Antibody Fv variants against an Oscillospiraceae DUF1893 protein

The target was a DUF1893 domain-containing protein from an Oscillospiraceae bacterium. Its site was a surface of helices and loops, rich in acidic side chains.

Target sequence: MSVNLTKAREILAGGGFTFAAFNGETALTDDRRGVKPLLDILDRGETLRGFSAADKVVGKAAAFLYVLLDVNEIYADVISGHALSVLEEHNVHAEYSVLTEAVKNRAGTGFCPMETAVLGENVPESALEKIRAEIIELSRNKN

Starting Fv: VH: EVQLLESGGGLVQPGGSLRLSCAASGFTLSSYIMAWVRQAPGKGLEWVSLLGANRGRTYYADSVKGRFTISRDNSKNTLFLQMNRLRVEDTAVYFCVRLNFDKPAPFDLWGRGTLVTVSS VL: DIQMTQSPSTLSASVGDRVTMTCRASQTVLKYLAWYQQKPGKAPKLLIYQASSLQSGIPSRFSGSGSGTEFTLTISSLQPDDVATYYCQQSFSEYTFGLGTKVEIK

Here is the predicted structure of the unmutated complex.
């Protein structure tokens, strides 16, 4: 495990964060659930090039966003097999504590809607469009 | 006016090479996902290759992987398909296509196509 | 690989008829299904995306429905200009087209 990844994991564990990243100089943190931390970085035109990231839960959607952000490597408390396959295909080194078949919804009764939307996807740029469409759909359903 | 215009098709022997070009006008090619789709004479449509927007990650159908290379030249607003080790089954009209980022994965703009014939 | 099966392969109808053609996927593609119209010697033209959304500039007599594995394209009142081959295409996992439905006027 690299020094940067070790530091990112410590930052994740030490605060109420869901996401942390470190490049040797700068630390990034976020406490929002889901893919929004990654999507916001991407929407600002920024990257994670040079960063090691630590994350609470990485599903396939998050894995595609990590690929698009050019992250050097990740650690996940929980990662899905689908996410691991995406990261491996795109040469992103991943370490994890728990491997699960799929990321489930908050109630544990089915798959997360975001995961369902990208389940068949193999192209990160196409996955991004599906992720954005799902975010909009979920916002409308909240009233 | 938004257009795609393919060129570079022709007759080539098996094992030969061709380079297809697709000139885009009316939009910035690098801002869109671009692709090649082919249609063998009297047959249906087959996706061949895709080039991602901006960074330009490349993707290929299994039937052409290792033989074809998709690329672009942003200064000329032009997409390319380098086709090597051509086979008879590669004979088709090749269409340059654009995917719309606002719609999950439809090909919303098509060129006229250019015919590639692979024959001895 | 997701296989797309279109039926019928050829459809003959009279001007003004309501025509319906189907597209079936070998596994679920959710709503990621598009329909294209292709006339002889021309490039395909996008009609419908996301199963049921009408592309800008396409006549309202075209409509799409379905999700999962079963999809339908309907032309409410067939016009002479609608003589073409129609292709469905999934984009759930890469891109696979059906073999087409050729529509003819009796």

Numbering runs sequentially along each chain, and antibody residues are marked heavy or light. In the starting complex, the heavy chain lay against target D70, V123 to E125, E129 and K130, while the light chain met T116, L119, G120 and K130. All structures were predicted, and every effect on binding was judged from a model's scoring of the interface, with nothing measured.

Design 1. Light Y32V replaced a CDR-L1 tyrosine that rested against target K130. The predicted effect was strongly negative, and the starting Fv remained the current lead. The model could no longer place the antibody reliably. Valine was probably too short to cover the lysine's aliphatic stem as the ring had.

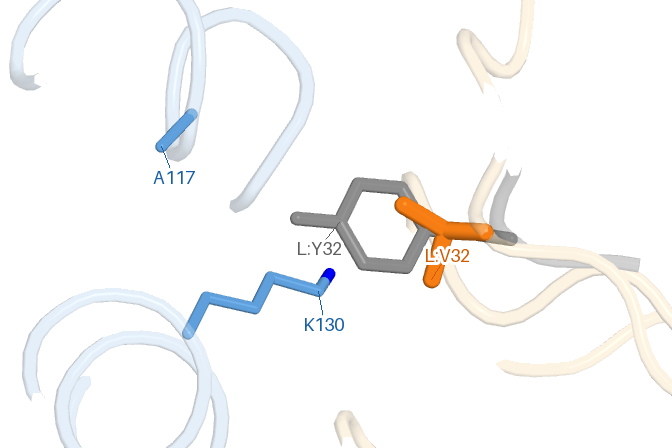
Light Y32V is shown with the old side chain in gray, the new one in orange, and target A117 and K130 in blue. Each close-up shows one of several predicted models, with close polar atoms joined by dashes; some don't hold up in repeat predictions, and the text doesn't count them.

Design 2. Heavy F101H changed a CDR-H3 phenylalanine that lay against target E129. The design scored above the starting Fv and became the current lead. Histidine only grazed E129, so added packing did not explain the gain. A polar side chain may have suited this acidic neighbor better than a phenyl ring.

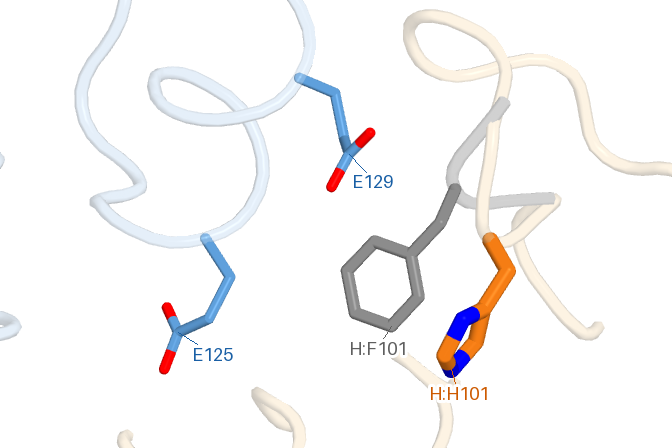
Heavy F101H is shown near target E125 and E129.

Design 3. Heavy A53Y enlarged a CDR-H2 alanine that just reached target E125. The substitution was predicted to stabilize the complex and was carried forward. Tyrosine settled against E125, and its broad ring likely covered surface that a methyl group had left open.

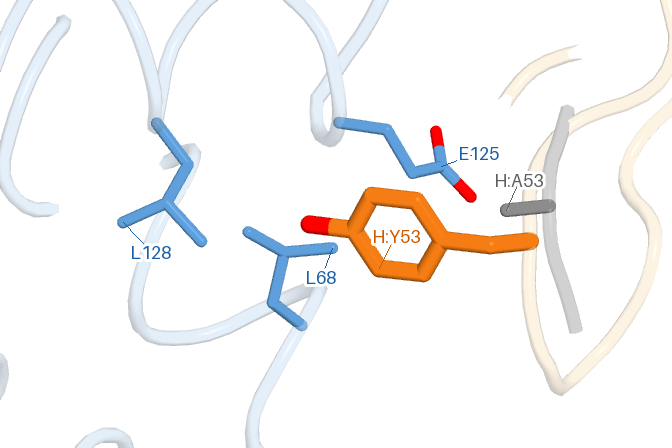
Heavy A53Y appears with target L68, E125 and L128.

Design 4. Light E94I removed the charge from a CDR-L3 position in marginal contact with target N122. It was inferior by the score and was dropped. Isoleucine came no closer to engaging N122, and light F92 lost its backbone hydrogen bond to target K130. The branched side chain may have shifted the loop without adding useful contact.

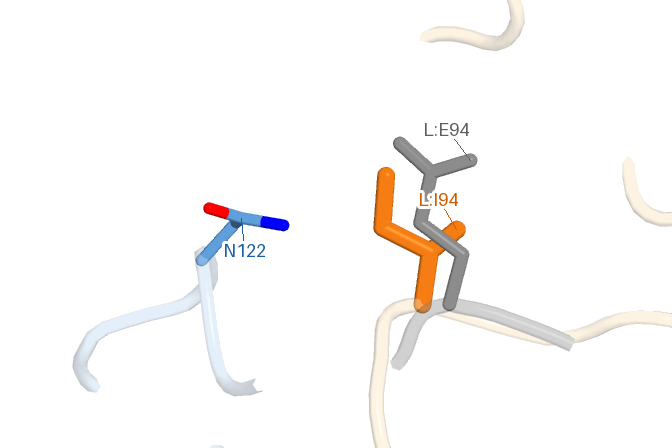
Light E94I is drawn beside target N122.

Design 5. Heavy I33E/Y53F altered two residues, in CDR-H1 and CDR-H2, that both pressed against target E125. The pair was expected to hurt badly and was not kept. No dependable binding geometry emerged. Repulsion between the new glutamate and E125 was a plausible cause, although its effect could not be separated from the loss of the tyrosine hydroxyl.

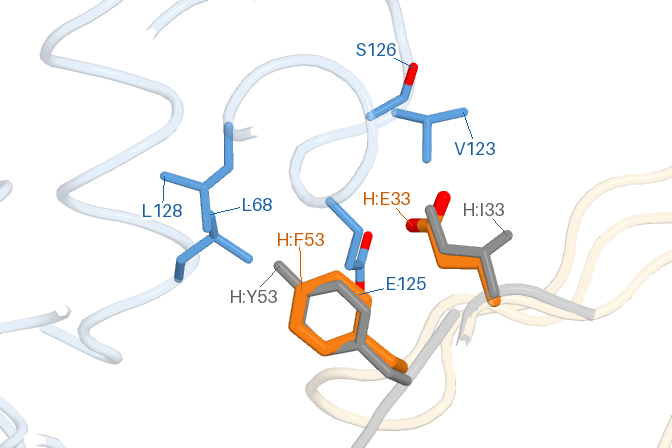
Heavy I33E/Y53F is laid onto the earlier design's pose, with target L68, V123, E125, S126 and L128.

Design 6. Heavy L50W/light S93N changed a CDR-H2 leucine that brushed target V123 and a CDR-L3 serine that sat against target G120, hydrogen bonding to its backbone. This design scored far below the current lead and was discarded. Its placement was too uncertain to read contacts from. Either larger side chain might have crowded the target loop.

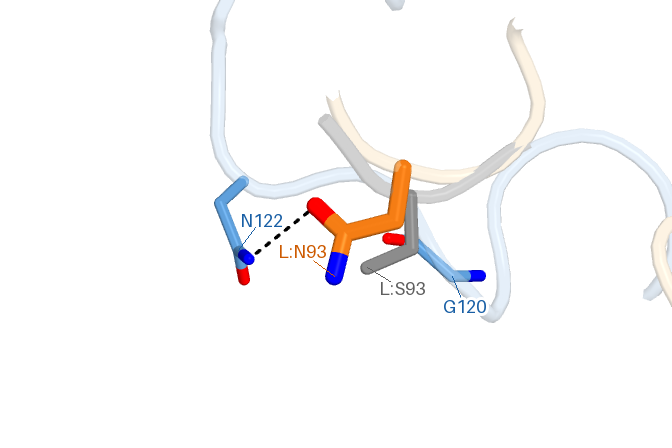
Light S93N is shown with target G120 and N122.

Design 7. Heavy D102N/light F92Y neutralized a CDR-H3 aspartate at the edge of target E129 and added a hydroxyl to a CDR-L3 ring lying on target L119 and G120. The predicted effect was neutral, and neither substitution was retained. Heavy N102 still only skimmed E129. Light Y92 kept the backbone bond to target K130 and hydrogen bonded to the backbones of T116 and G120, but no longer covered L119. The polar gains may have been offset by that lost packing.

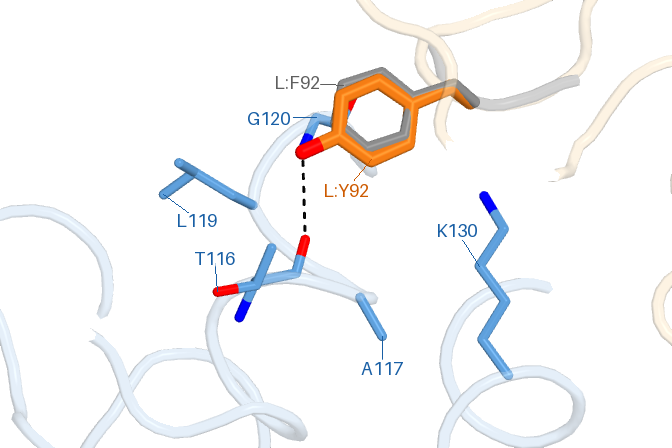
Light F92Y appears among target T116, A117, L119, G120 and K130.

Design 8. Heavy I33L moved the branch point of the CDR-H1 side chain resting on target E125. It scored about level with the current lead, so isoleucine stayed. Leucine maintained the E125 contact, and heavy L50 closed onto target V123. The two isomers seemed interchangeable in this setting.

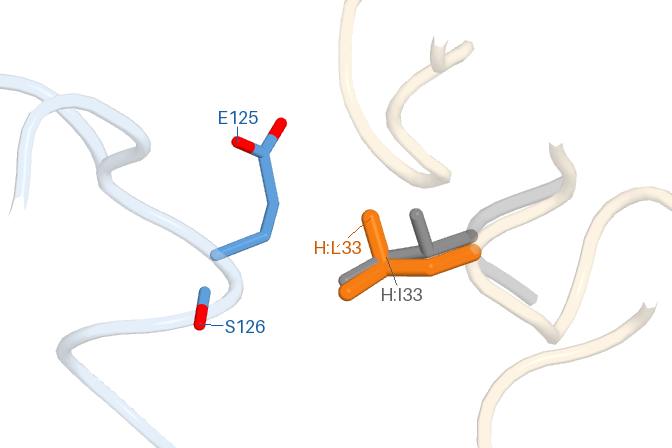
Heavy I33L is drawn with target E125 and S126.

Design 9. Heavy Y53I exchanged the CDR-H2 ring covering target E125 for a branched aliphatic group. It was predicted to destabilize the complex, and tyrosine was retained. Isoleucine made a backbone hydrogen bond to E125 but lacked the packing, and heavy R57 lost a salt bridge to the same glutamate. Together with design 3, this suggested that a broad ring mattered more here than hydrophobicity alone.

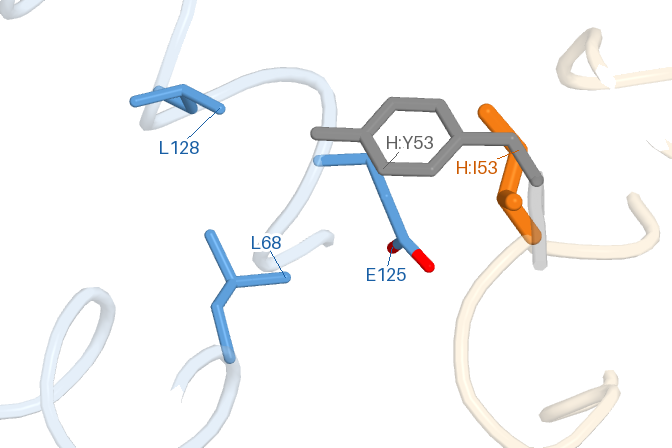
Heavy Y53I is shown alongside target L68, E125 and L128.

Design 10. Heavy N54I/light E94F replaced a CDR-H2 asparagine with no consistent target partner and the CDR-L3 glutamate that grazed target N122. The pair was superior by the score, making this the current lead. Heavy I54 nestled against target L68 and E125, and light F94 lay on N122. The backbones of heavy Y53 and I54 hydrogen bonded to E125, heavy I33 reached target S126, and heavy L50 met V123, while heavy R57 gave up salt bridges to D70 and E125. Closer nonpolar packing probably outweighed those losses, but this design alone could not credit either substitution.

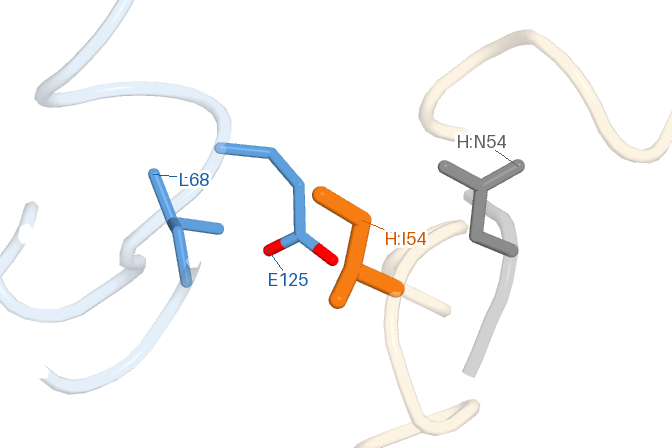
Heavy N54I appears beside target L68 and E125.

Design 11. Heavy H101K put a positive charge where the CDR-H3 histidine faintly touched target E129. Predicted binding was essentially unchanged, and histidine was kept. Lysine remained just as peripheral and formed no salt bridge. The position appeared to favor polarity without rewarding a full charge.

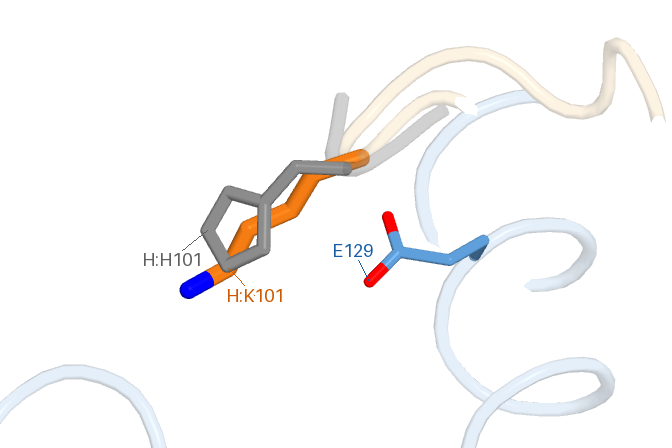
Heavy H101K is shown near target E129.

Design 12. Heavy G52H added a side chain to a CDR-H2 glycine in slight contact with target E125. It was predicted to destabilize the complex severely and was set aside. The model found no convincing arrangement of the partners. There may have been no room for a ring, or the loop may have needed glycine's backbone freedom.

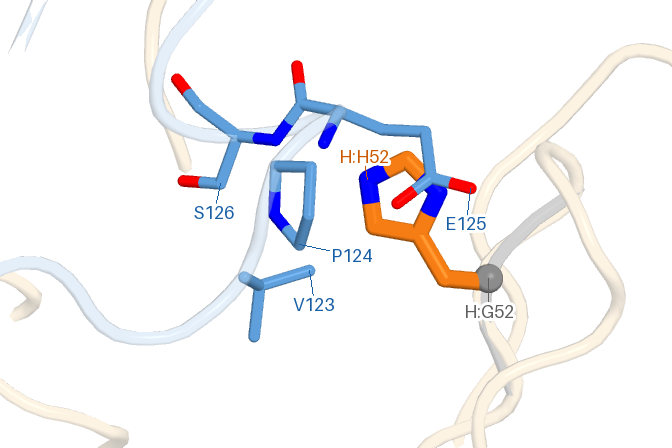
Heavy G52H is laid onto the earlier design's pose, with target V123, P124, E125 and S126.

Design 13. Heavy I33L was made again, now in a background where the isoleucine contacted both target E125 and S126. It was expected to help and joined the current lead. Leucine held both contacts, while heavy R55 gained packing on target L68 and a backbone hydrogen bond to E125, despite also nearing the positive charge of target R49. The contrast with design 8 suggested that leucine's benefit depended on the substitutions from design 10, perhaps through the seating of CDR-H2.

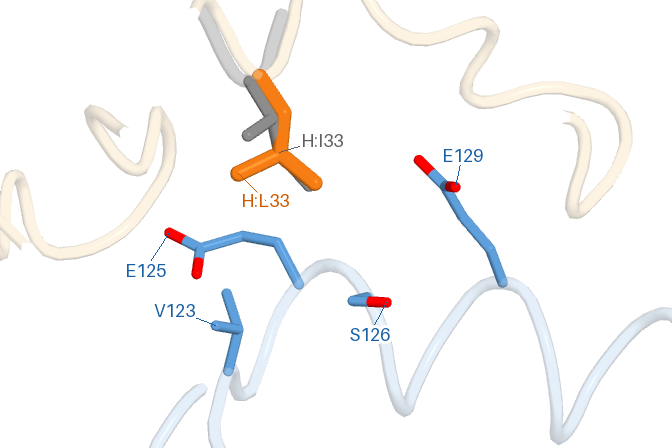
Heavy I33L is drawn among target V123, E125, S126 and E129.

Design 14. Heavy L33V shortened the side chain spanning target E125 and S126. The design scored below the current lead, so leucine stayed. Valine retained only the E125 contact, and heavy R55 came away from target L68. The position apparently needed more reach than valine offered.

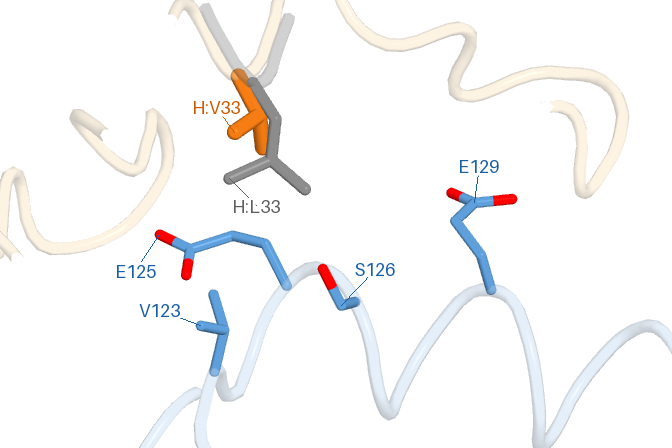
Heavy L33V appears with target V123, E125, S126 and E129.

Design 15. Light F94G removed the CDR-L3 ring lying across target N122 and V123. The predicted effect was negative, and the substitution was dropped. Glycine made no lasting contact. Heavy R55 also lost its hold on target L68 and its backbone bond to E125, and light Y32 lost a hydrogen bond to the backbone of target A117. The ring therefore seemed to help seat both chains.

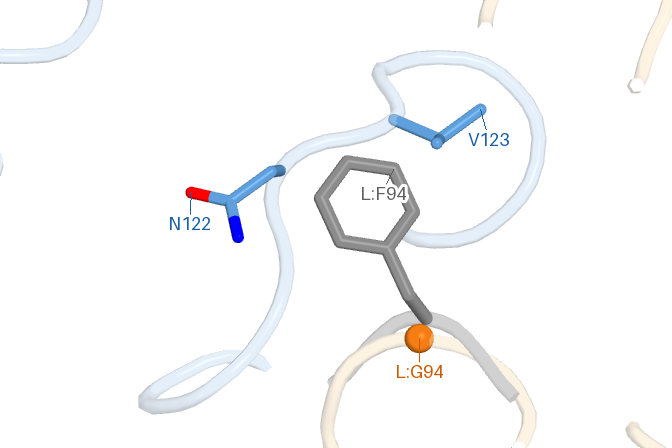
Light F94G is shown with target N122 and V123.

Design 16. Heavy I54E placed an acid where isoleucine lay against target L68 and E125 and bonded to E125 through its backbone. It was expected to hurt and was not adopted. Glutamate had no stable target contact, and the backbone bond from heavy R55 to E125 disappeared too. A carboxylate was probably a poor match for both the nonpolar L68 and the negative E125.

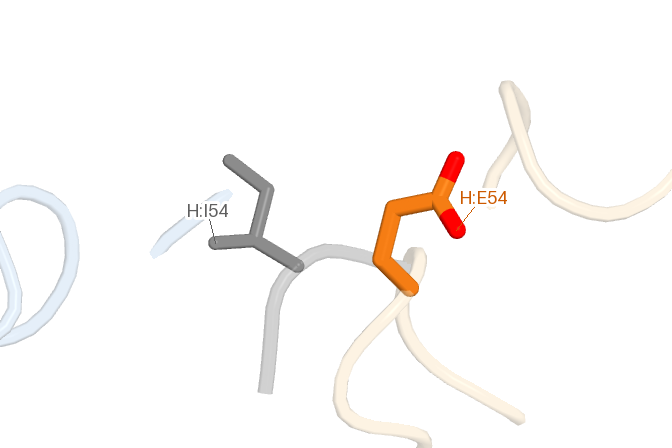
Heavy I54E is shown with the old binder laid onto the new pose and no target residue near enough to draw.

Design 13 was the best overall, carrying heavy I33L/A53Y/N54I/F101H and light E94F. It scored far above the starting Fv, and its interface was predicted with confidence.

Final Fv: VH: EVQLLESGGGLVQPGGSLRLSCAASGFTLSSYLMAWVRQAPGKGLEWVSLLGYIRGRTYYADSVKGRFTISRDNSKNTLFLQMNRLRVEDTAVYFCVRLNHDKPAPFDLWGRGTLVTVSS VL: DIQMTQSPSTLSASVGDRVTMTCRASQTVLKYLAWYQQKPGKAPKLLIYQASSLQSGIPSRFSGSGSGTEFTLTISSLQPDDVATYYCQQSFSFYTFGLGTKVEIK

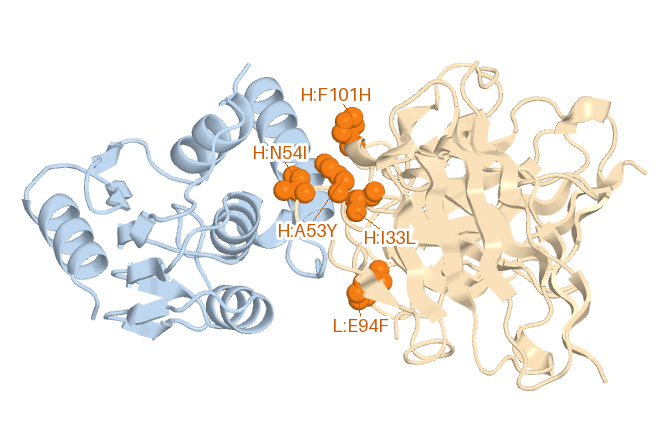
The whole final complex is shown with the target in pale blue, the antibody in pale orange, and side chains that differ from the start as orange spheres.

The predictions favored surrounding target E125 with uncharged side chains while offering it backbone hydrogen bonds from heavy positions 53 to 55. That meant leucine at heavy 33, glycine at heavy 52, a tyrosine ring at heavy 53, and a nonpolar residue at heavy 54 that also reached target L68. Heavy 101, near target E129, did best with a polar residue. In the final model, heavy R55 and R57 formed salt bridges to target D70 and E89, respectively, though neither arginine was varied.

On the light chain, the predictions favored aromatic rings at position 32, against target A117 and K130, and at position 94, against N122 and V123, with light F92 and S93 lying along target G120. They argued against an acid at heavy 54, bulk at heavy 52, a shorter side chain at heavy 33, and smaller nonaromatic residues at heavy 53, light 32 or light 94. Heavy I33E/Y53F and heavy L50W/light S93N were also strongly disfavored, but were tested only as pairs.